Designing a nanobody against a DUF1858 protein

This site asks a binder to cover hydrophobic helical side chains while accommodating the acidic residues around them and a nearby strand rich in polar and basic groups. It belongs to a DUF1858 domain-containing protein from Phyllobacteriaceae. All structures and outcomes here are computed predictions, untested by experiment.

Target sequence: MKQRSSINPDMVVDEIMRKWPATVAVVLRHKMLCVGCPIGTFHTVTEACREHRVDEGDFLIELELTIRGER

Starting nanobody: EVQLVESGGGLVQPGGSLRLSCAASGFSIGNVNQIGWVRRAPGKGEELVARLIMKKGATYYADSVKGRFTISADISKNTAYLQMNSLRVEDTAVYYCARFEYIREEKEVEMIWGQGTLVTVSS

Here is the predicted structure of the unmutated complex.
Amino acid sequence: MKQRSSINPDMVVDEIMRKWPATVAVVLRHKMLCVGCPIGTFHTVTEACREHRVDEGDFLIELELTIRGER
Amino acid sequence: EVQLVESGGGLVQPGGSLRLSCAASGFSIGNVNQIGWVRRAPGKGEELVARLIMKKGATYYADSVKGRFTISADISKNTAYLQMNSLRVEDTAVYYCARFEYIREEKEVEMIWGQGTLVTVSS
Repeated sequence: MKQRSSINPDMVVDEIMRKWPATVAVVLRHKMLCVGCPIGTFHTVTEACREHRVDEGDFLIELELTIRGER
Repeated sequence: EVQLVESGGGLVQPGGSLRLSCAASGFSIGNVNQIGWVRRAPGKGEELVARLIMKKGATYYADSVKGRFTISADISKNTAYLQMNSLRVEDTAVYYCARFEYIREEKEVEMIWGQGTLVTVSS
């Protein structure tokens, strides 16, 4: 069974966290909300993953699974 | 054709153990982002029980099963496993093996599930 994803890598991380609050925990686990980061949550998923050396595909999967859990 | 076939379910007493298997065909489990196990108890929604991140070997477990369940894979056999120990009545569910893959060209997360295997934990 295939399902369409709720998110894509061009979305801003802050937008994702606002729309699906449970994803805040995922972003925190990957330490993407660090104090003193001047452009932190304004990155797209792609930019944040590059900046924090997180695998983009695995991060998107984790976010999507978290979003489906809120439904 | 991409398929996942679960096996190893059955009736077991509380405190017992089972090992579930997930035979993959049509792809190599070594080449996907993640493999996982999802369960669906009667009258309840889906719960992600365990995930294995193939690239790093890292694992994730739901709090409800942490310390009791272990996900693993044998790439040479194209098979994933869920070792379930210290089983409880609340672990009763249909267990599904799942493939999670990010399709970069389509910018989509793809989830593919098998048909499931029933685990019943009862006195």

Numbering is sequential along each chain, not by antibody convention. Initially, the binder's CDR3 lays Phe100, Tyr102 and Val109 across target Leu60, Ile61 and Leu65, with salt bridges around the edge. This design is the first incumbent, the running best from which each candidate is made.

F100Y+E101L, in CDR3, is predicted to improve binding and becomes the incumbent. Binder Tyr100 covers target Ile61 and Leu65 as phenylalanine did, while position 101 still only grazes Ile61. Nearby, binder Tyr102 gains a hydrogen bond to target Glu56. Shedding a negative charge near an acidic helix may help, though neither replacement is tested alone.

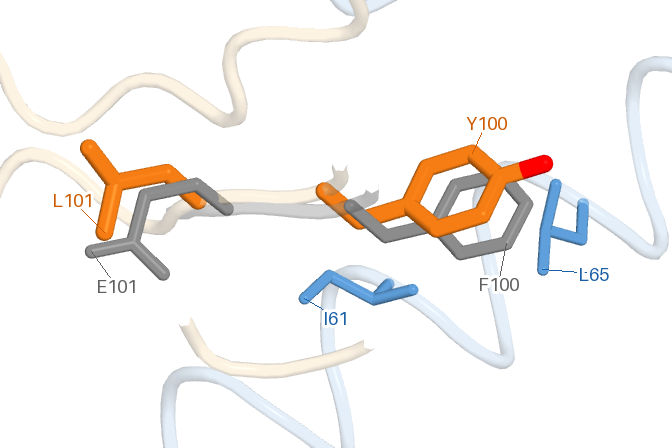
F100Y+E101L beside target Ile61 and Leu65, with old side chains gray, new ones orange and target residues blue. Only one of the repeated predictions is pictured each time, with dashes for its possible hydrogen bonds; the text counts only contacts that most of the models share.

Q34R+K55R scores below the incumbent. In CDR1, Arg34 trades glutamine's hydrogen bond to target Asp58 for a salt bridge to Glu62, and in CDR2, Arg55 reaches target Asp58 as well as Asp55. Binder Glu46, however, now lies near target Glu70, and that repulsion may offset the new pairings.

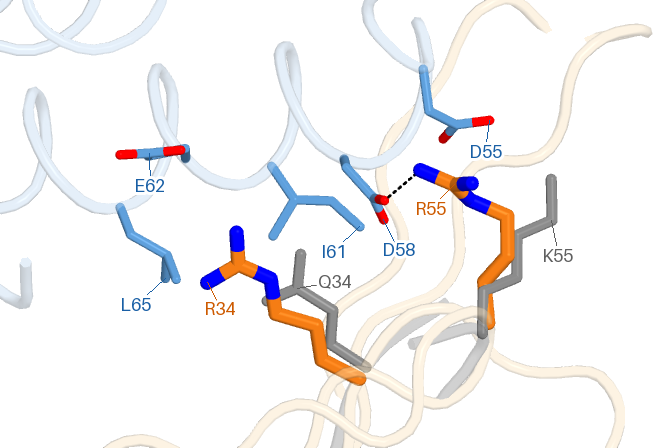
Q34R+K55R with target Asp55, Asp58 and Glu62.

I53P+E108T+M111T is predicted to be helpful and is carried forward. In CDR3, Thr108 rests against target Arg4 and hydrogen-bonds to Ser5, residues the glutamate hardly reached. Binder Thr111 keeps the backbone bond to target Gln3 and exchanges methionine's packing for a hydrogen bond to Arg68. Pro53 in CDR2 makes no lasting contact. Threonine favors extended backbones and offers a hydroxyl, which plausibly suits pairing with the target's strand.

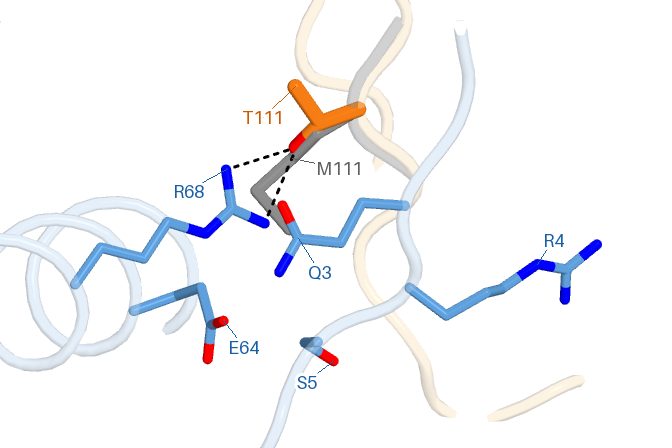
M111T with target Gln3, Glu64 and Arg68.

A58I+T111I is predicted to impair binding. Binder Ile111 preserves the backbone bond to target Gln3 but can only lean on Arg68, where threonine made a hydrogen bond. The missing hydroxyl is a likely cost, although CDR2 position 58, off the interface before and after, could act indirectly.

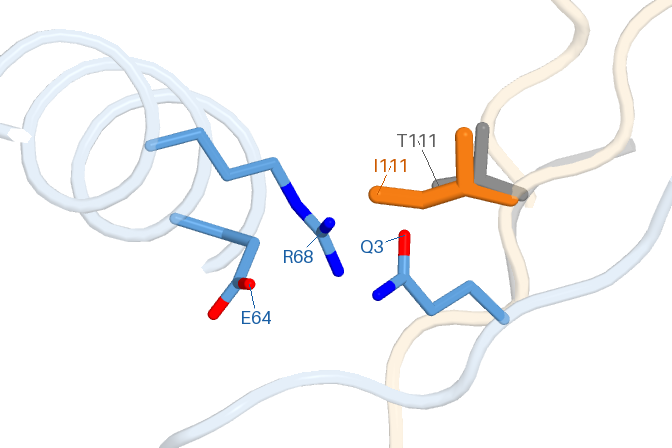
T111I with target Gln3, Glu64 and Arg68.

R104H+T111Y, both in CDR3, scores far below the incumbent. It removes the arginine that pairs with target Glu56 and the threonine that bonds to target Arg68. Histidine is shorter and mostly neutral, and tyrosine may crowd the strand, but the complex is too uncertain to show their contacts.

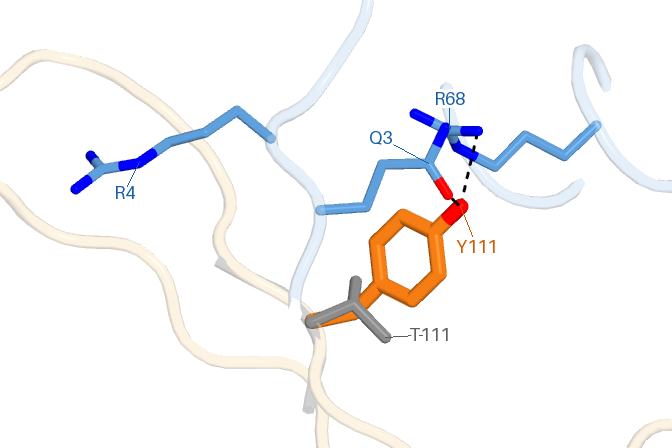
T111Y with target Gln3, Arg4 and Arg68.

K56G+Y102F+I103Q is predicted to be harmful. Binder Phe102 retains the ring's packing and adds target Pro9, but cannot hydrogen-bond to Glu56. Its neighbor Gln103 loses a faint contact with target Arg4, which also parts from binder Glu106 and Thr108. CDR2 position 56 stays marginal, so the CDR3 losses seem the likelier cause.

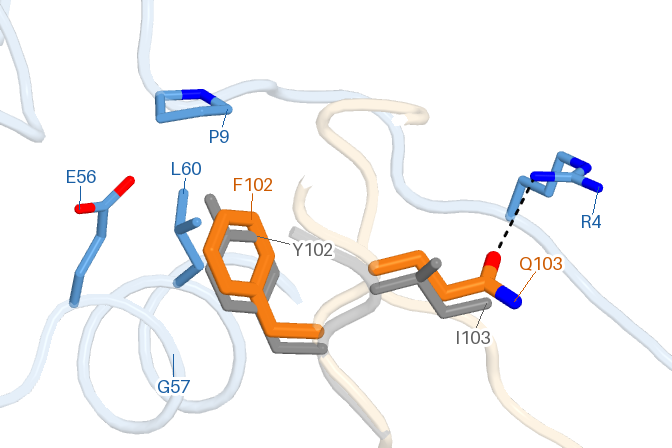
Y102F+I103Q with target Arg4, Pro9 and Glu56.

With I103Y+V109D, the prediction is severely impaired binding. No reliable arrangement emerges, but in the incumbent, CDR3 Val109 sits on target Leu60 and Ile61 while its backbone pairs with Ser5. Burying a carboxylate there should be costly, probably more so than altering the binder's peripheral Ile103.

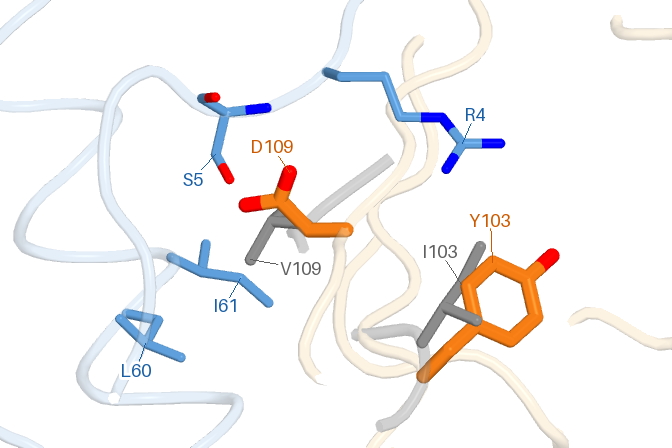
I103Y+V109D laid onto the earlier design's pose, with target Arg4, Ser5, Leu60 and Ile61.

N33Q+T111Q scores far below the incumbent and cannot be placed with confidence. CDR1 Asn33 had touched target Ile61, and binder Thr111 had bonded to target Arg68. Both replacements remain polar but are longer, suggesting that the position of a polar group matters.

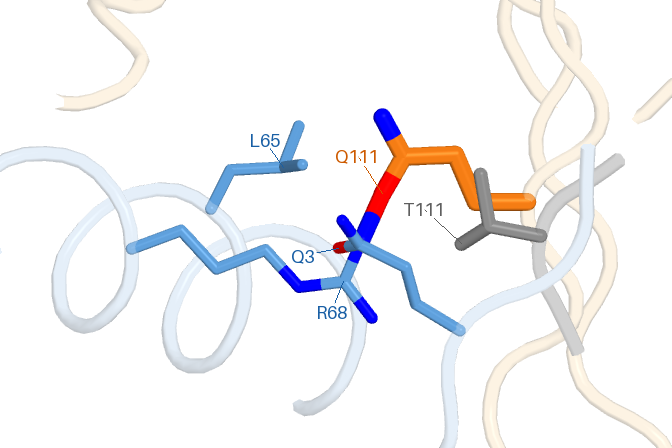
T111Q with target Gln3, Leu65 and Arg68.

Y102V+K107D, within CDR3, is predicted to impair binding. Valine cannot reach target Glu56 or Leu60 as tyrosine did. Aspartate gives up lysine's packing on target Pro9 and its salt bridge to Asp10, bonding through its backbone to Ser5 as the nanobody shifts. Both original side chains may help hold the loop in register.

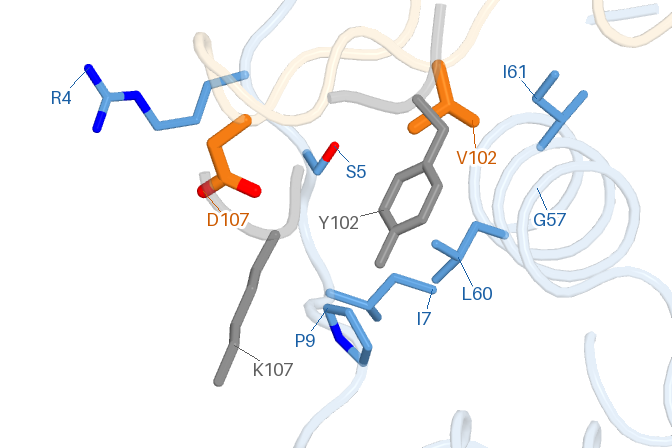
Y102V+K107D with target Ser5, Pro9, Gly57 and Ile61.

Q34K+T111Q is predicted to be very harmful. Binder Lys34 gains salt bridges to target Asp58 and Glu62, yet the nanobody moves: its residue 111 loses target Arg68 and pairs with Met1 instead of Gln3, and its Tyr102 leaves target Glu56. Added charge pairs apparently cannot compensate for a displaced CDR3.

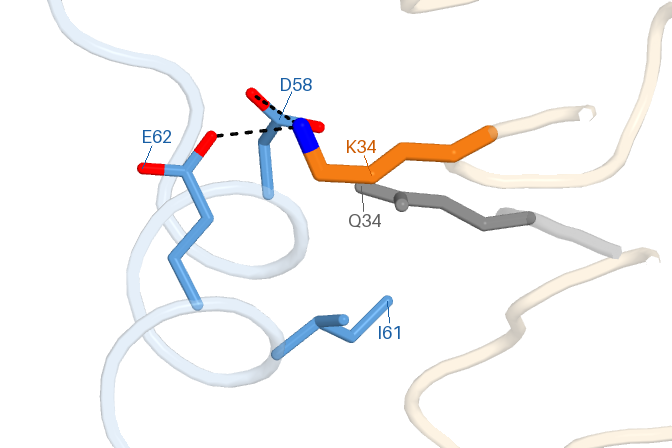
Q34K with target Asp58, Ile61 and Glu62.

Y100F+Y102W+K107E scores far below the incumbent, leaving no dependable model of the contacts. Binder Phe100 covered target Ile61 and Leu65 in the starting design, so suspicion falls more on the other CDR3 replacements. Tryptophan may not fit tyrosine's place by target Gly57, and glutamate puts a negative charge where lysine met target Asp10.

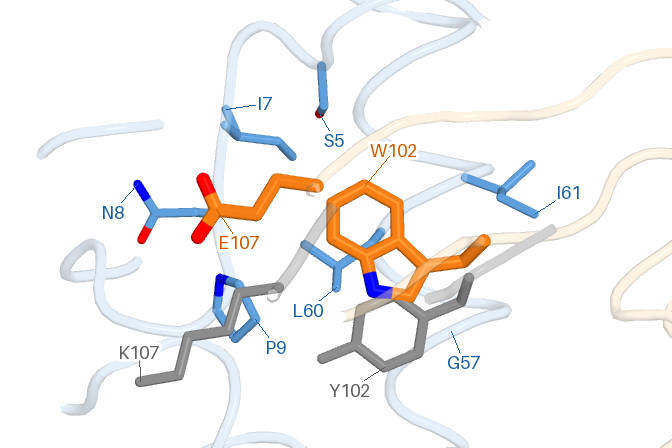
Y102W+K107E with target Pro9, Gly57 and Leu60.

V109W+E110L is predicted to impair binding greatly. The new geometry is unresolved, but tryptophan is probably too large for the space CDR3 Val109 fills against target Leu60 and Ile61. Leucine, meanwhile, cannot reproduce the salt bridges from binder Glu110 to target Lys2 and Arg4.

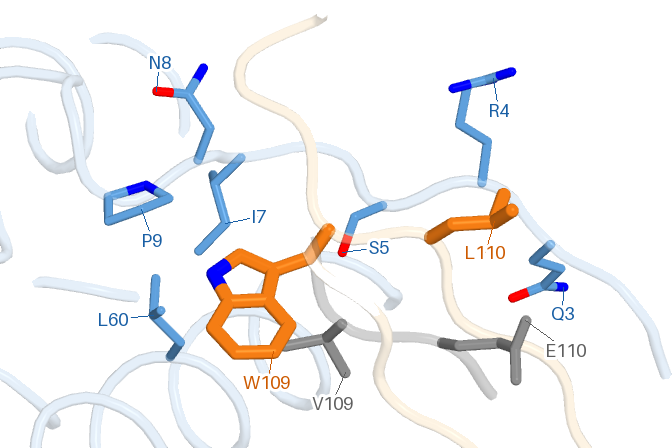
V109W+E110L with target Arg4, Ser5 and Leu60.

Q34L+Y100E+T108Q scores below the incumbent. Binder Leu34 loses glutamine's hold on target Asp58 and Ile61, while binder Gln108 keeps threonine's contacts. Glu100 in CDR3 gains a salt bridge to target Arg68 but lies over Ile61 and Leu65, a hydrophobic surface that presumably prefers a ring to a charge.

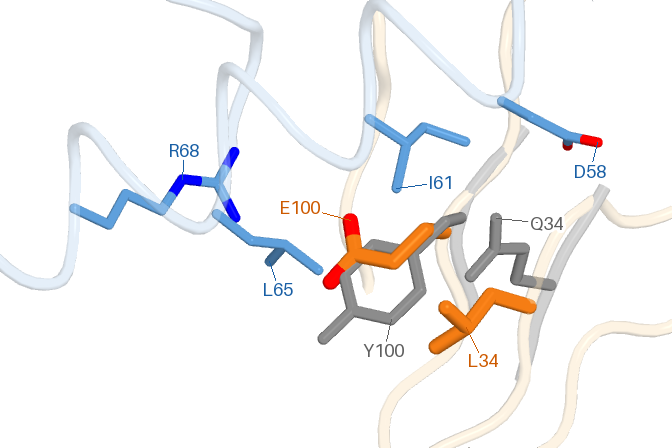
Q34L+Y100E with target Asp58, Ile61, Leu65 and Arg68.

K56S+E105S scores above the incumbent and takes its place. CDR2 Lys56 only brushed target Asp58, CDR3 Glu105 had no stable partner, and neither serine engages the target. Binder Lys55 recovers its salt bridge to target Asp55, lost when I53P+E108T+M111T came in. The effect may be indirect, as the serines' own contacts do not explain it.

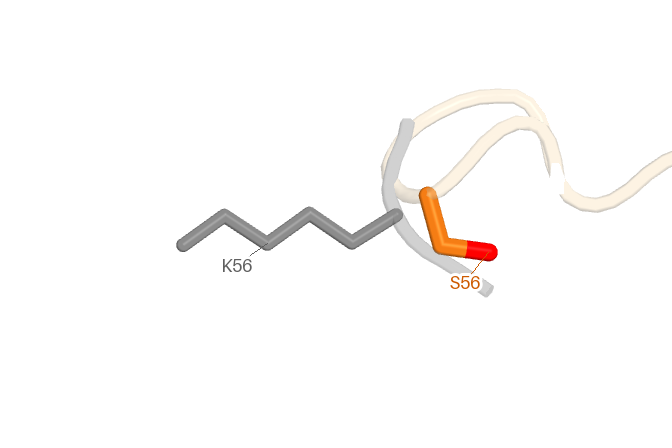
K56S, with no target residue near enough to draw.

Q34V+I112Y is predicted to be harmful relative to this new incumbent. Binder Val34 still touches target Ile61 but cannot hydrogen-bond to Asp58, while CDR3 Tyr112 lies on target Lys2 as isoleucine did. The lost bond may contribute, along with contacts lost elsewhere to target Arg4 and Leu65.

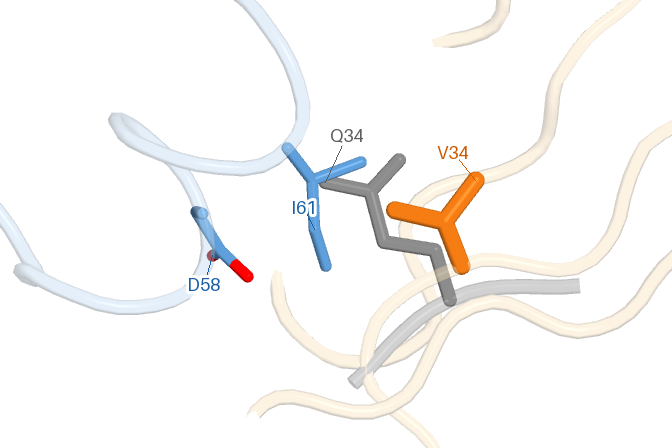
Q34V with target Asp58 and Ile61.

V109Y+E110R scores far below the incumbent. Binder Tyr109 reaches target Ile61 and Glu64 but loses Leu60 and the backbone pairing with Ser5. Binder Arg110 finds no partner where glutamate paired with target Lys2 and Arg4. Bulk and charge reversal together probably pry this part of CDR3 from the strand.

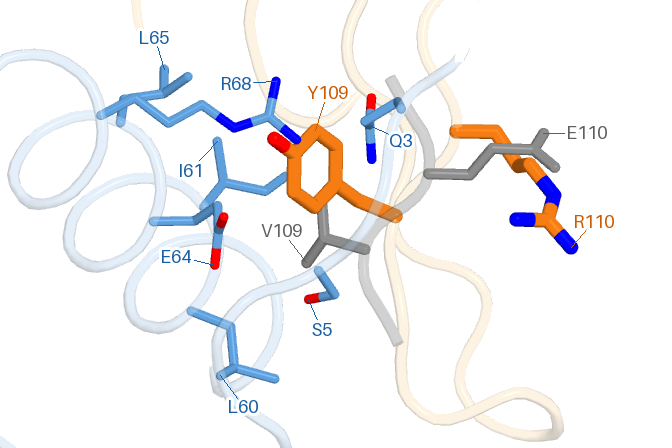
V109Y+E110R with target Ser5, Leu60, Ile61 and Glu64.

The best design therefore carries I53P+K56S+F100Y+E101L+E105S+E108T+M111T and is predicted to bind far better than the start, with a confidently modelled interface.

Final nanobody: EVQLVESGGGLVQPGGSLRLSCAASGFSIGNVNQIGWVRRAPGKGEELVARLPMKSGATYYADSVKGRFTISADISKNTAYLQMNSLRVEDTAVYYCARYLYIRSEKTVETIWGQGTLVTVSS

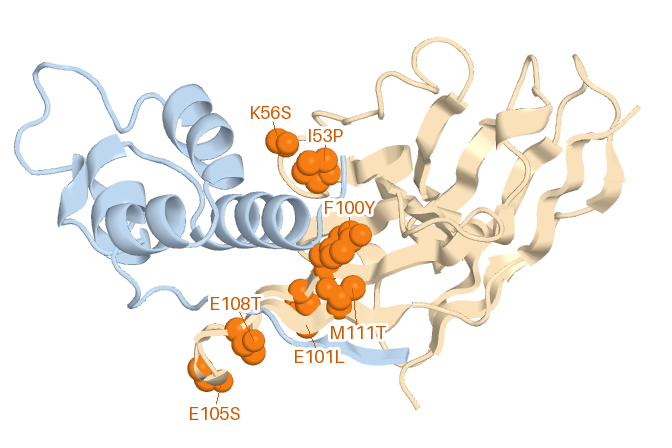
The final complex, with the target pale blue, the binder pale orange and side chains that differ from the start as orange spheres.

The predictions favor a binder whose backbone at 109, 111 and 113 pairs with target Ser5, Gln3 and Met1. Along that stretch they prefer threonine at 108 and 111 for hydrogen bonds, a compact valine at 109 against target Leu60 and Ile61, and glutamate at 110 facing target Lys2 and Arg4. Over the helix, they favor an aromatic ring at binder position 100, tyrosine at 102 for target Glu56, and glutamine at 34 for target Asp58. Around the rim, binder Lys55, Arg104 and Lys107 match target Asp55, Glu56 and Asp10.

Because the replacements come in groups, each preference is an inference. The patterns to avoid are bulk or charge at binder position 109, charge reversal at 107 or 110, and exchanging the hydrogen bonds at 34, 102 and 111 for extra packing or new salt bridges.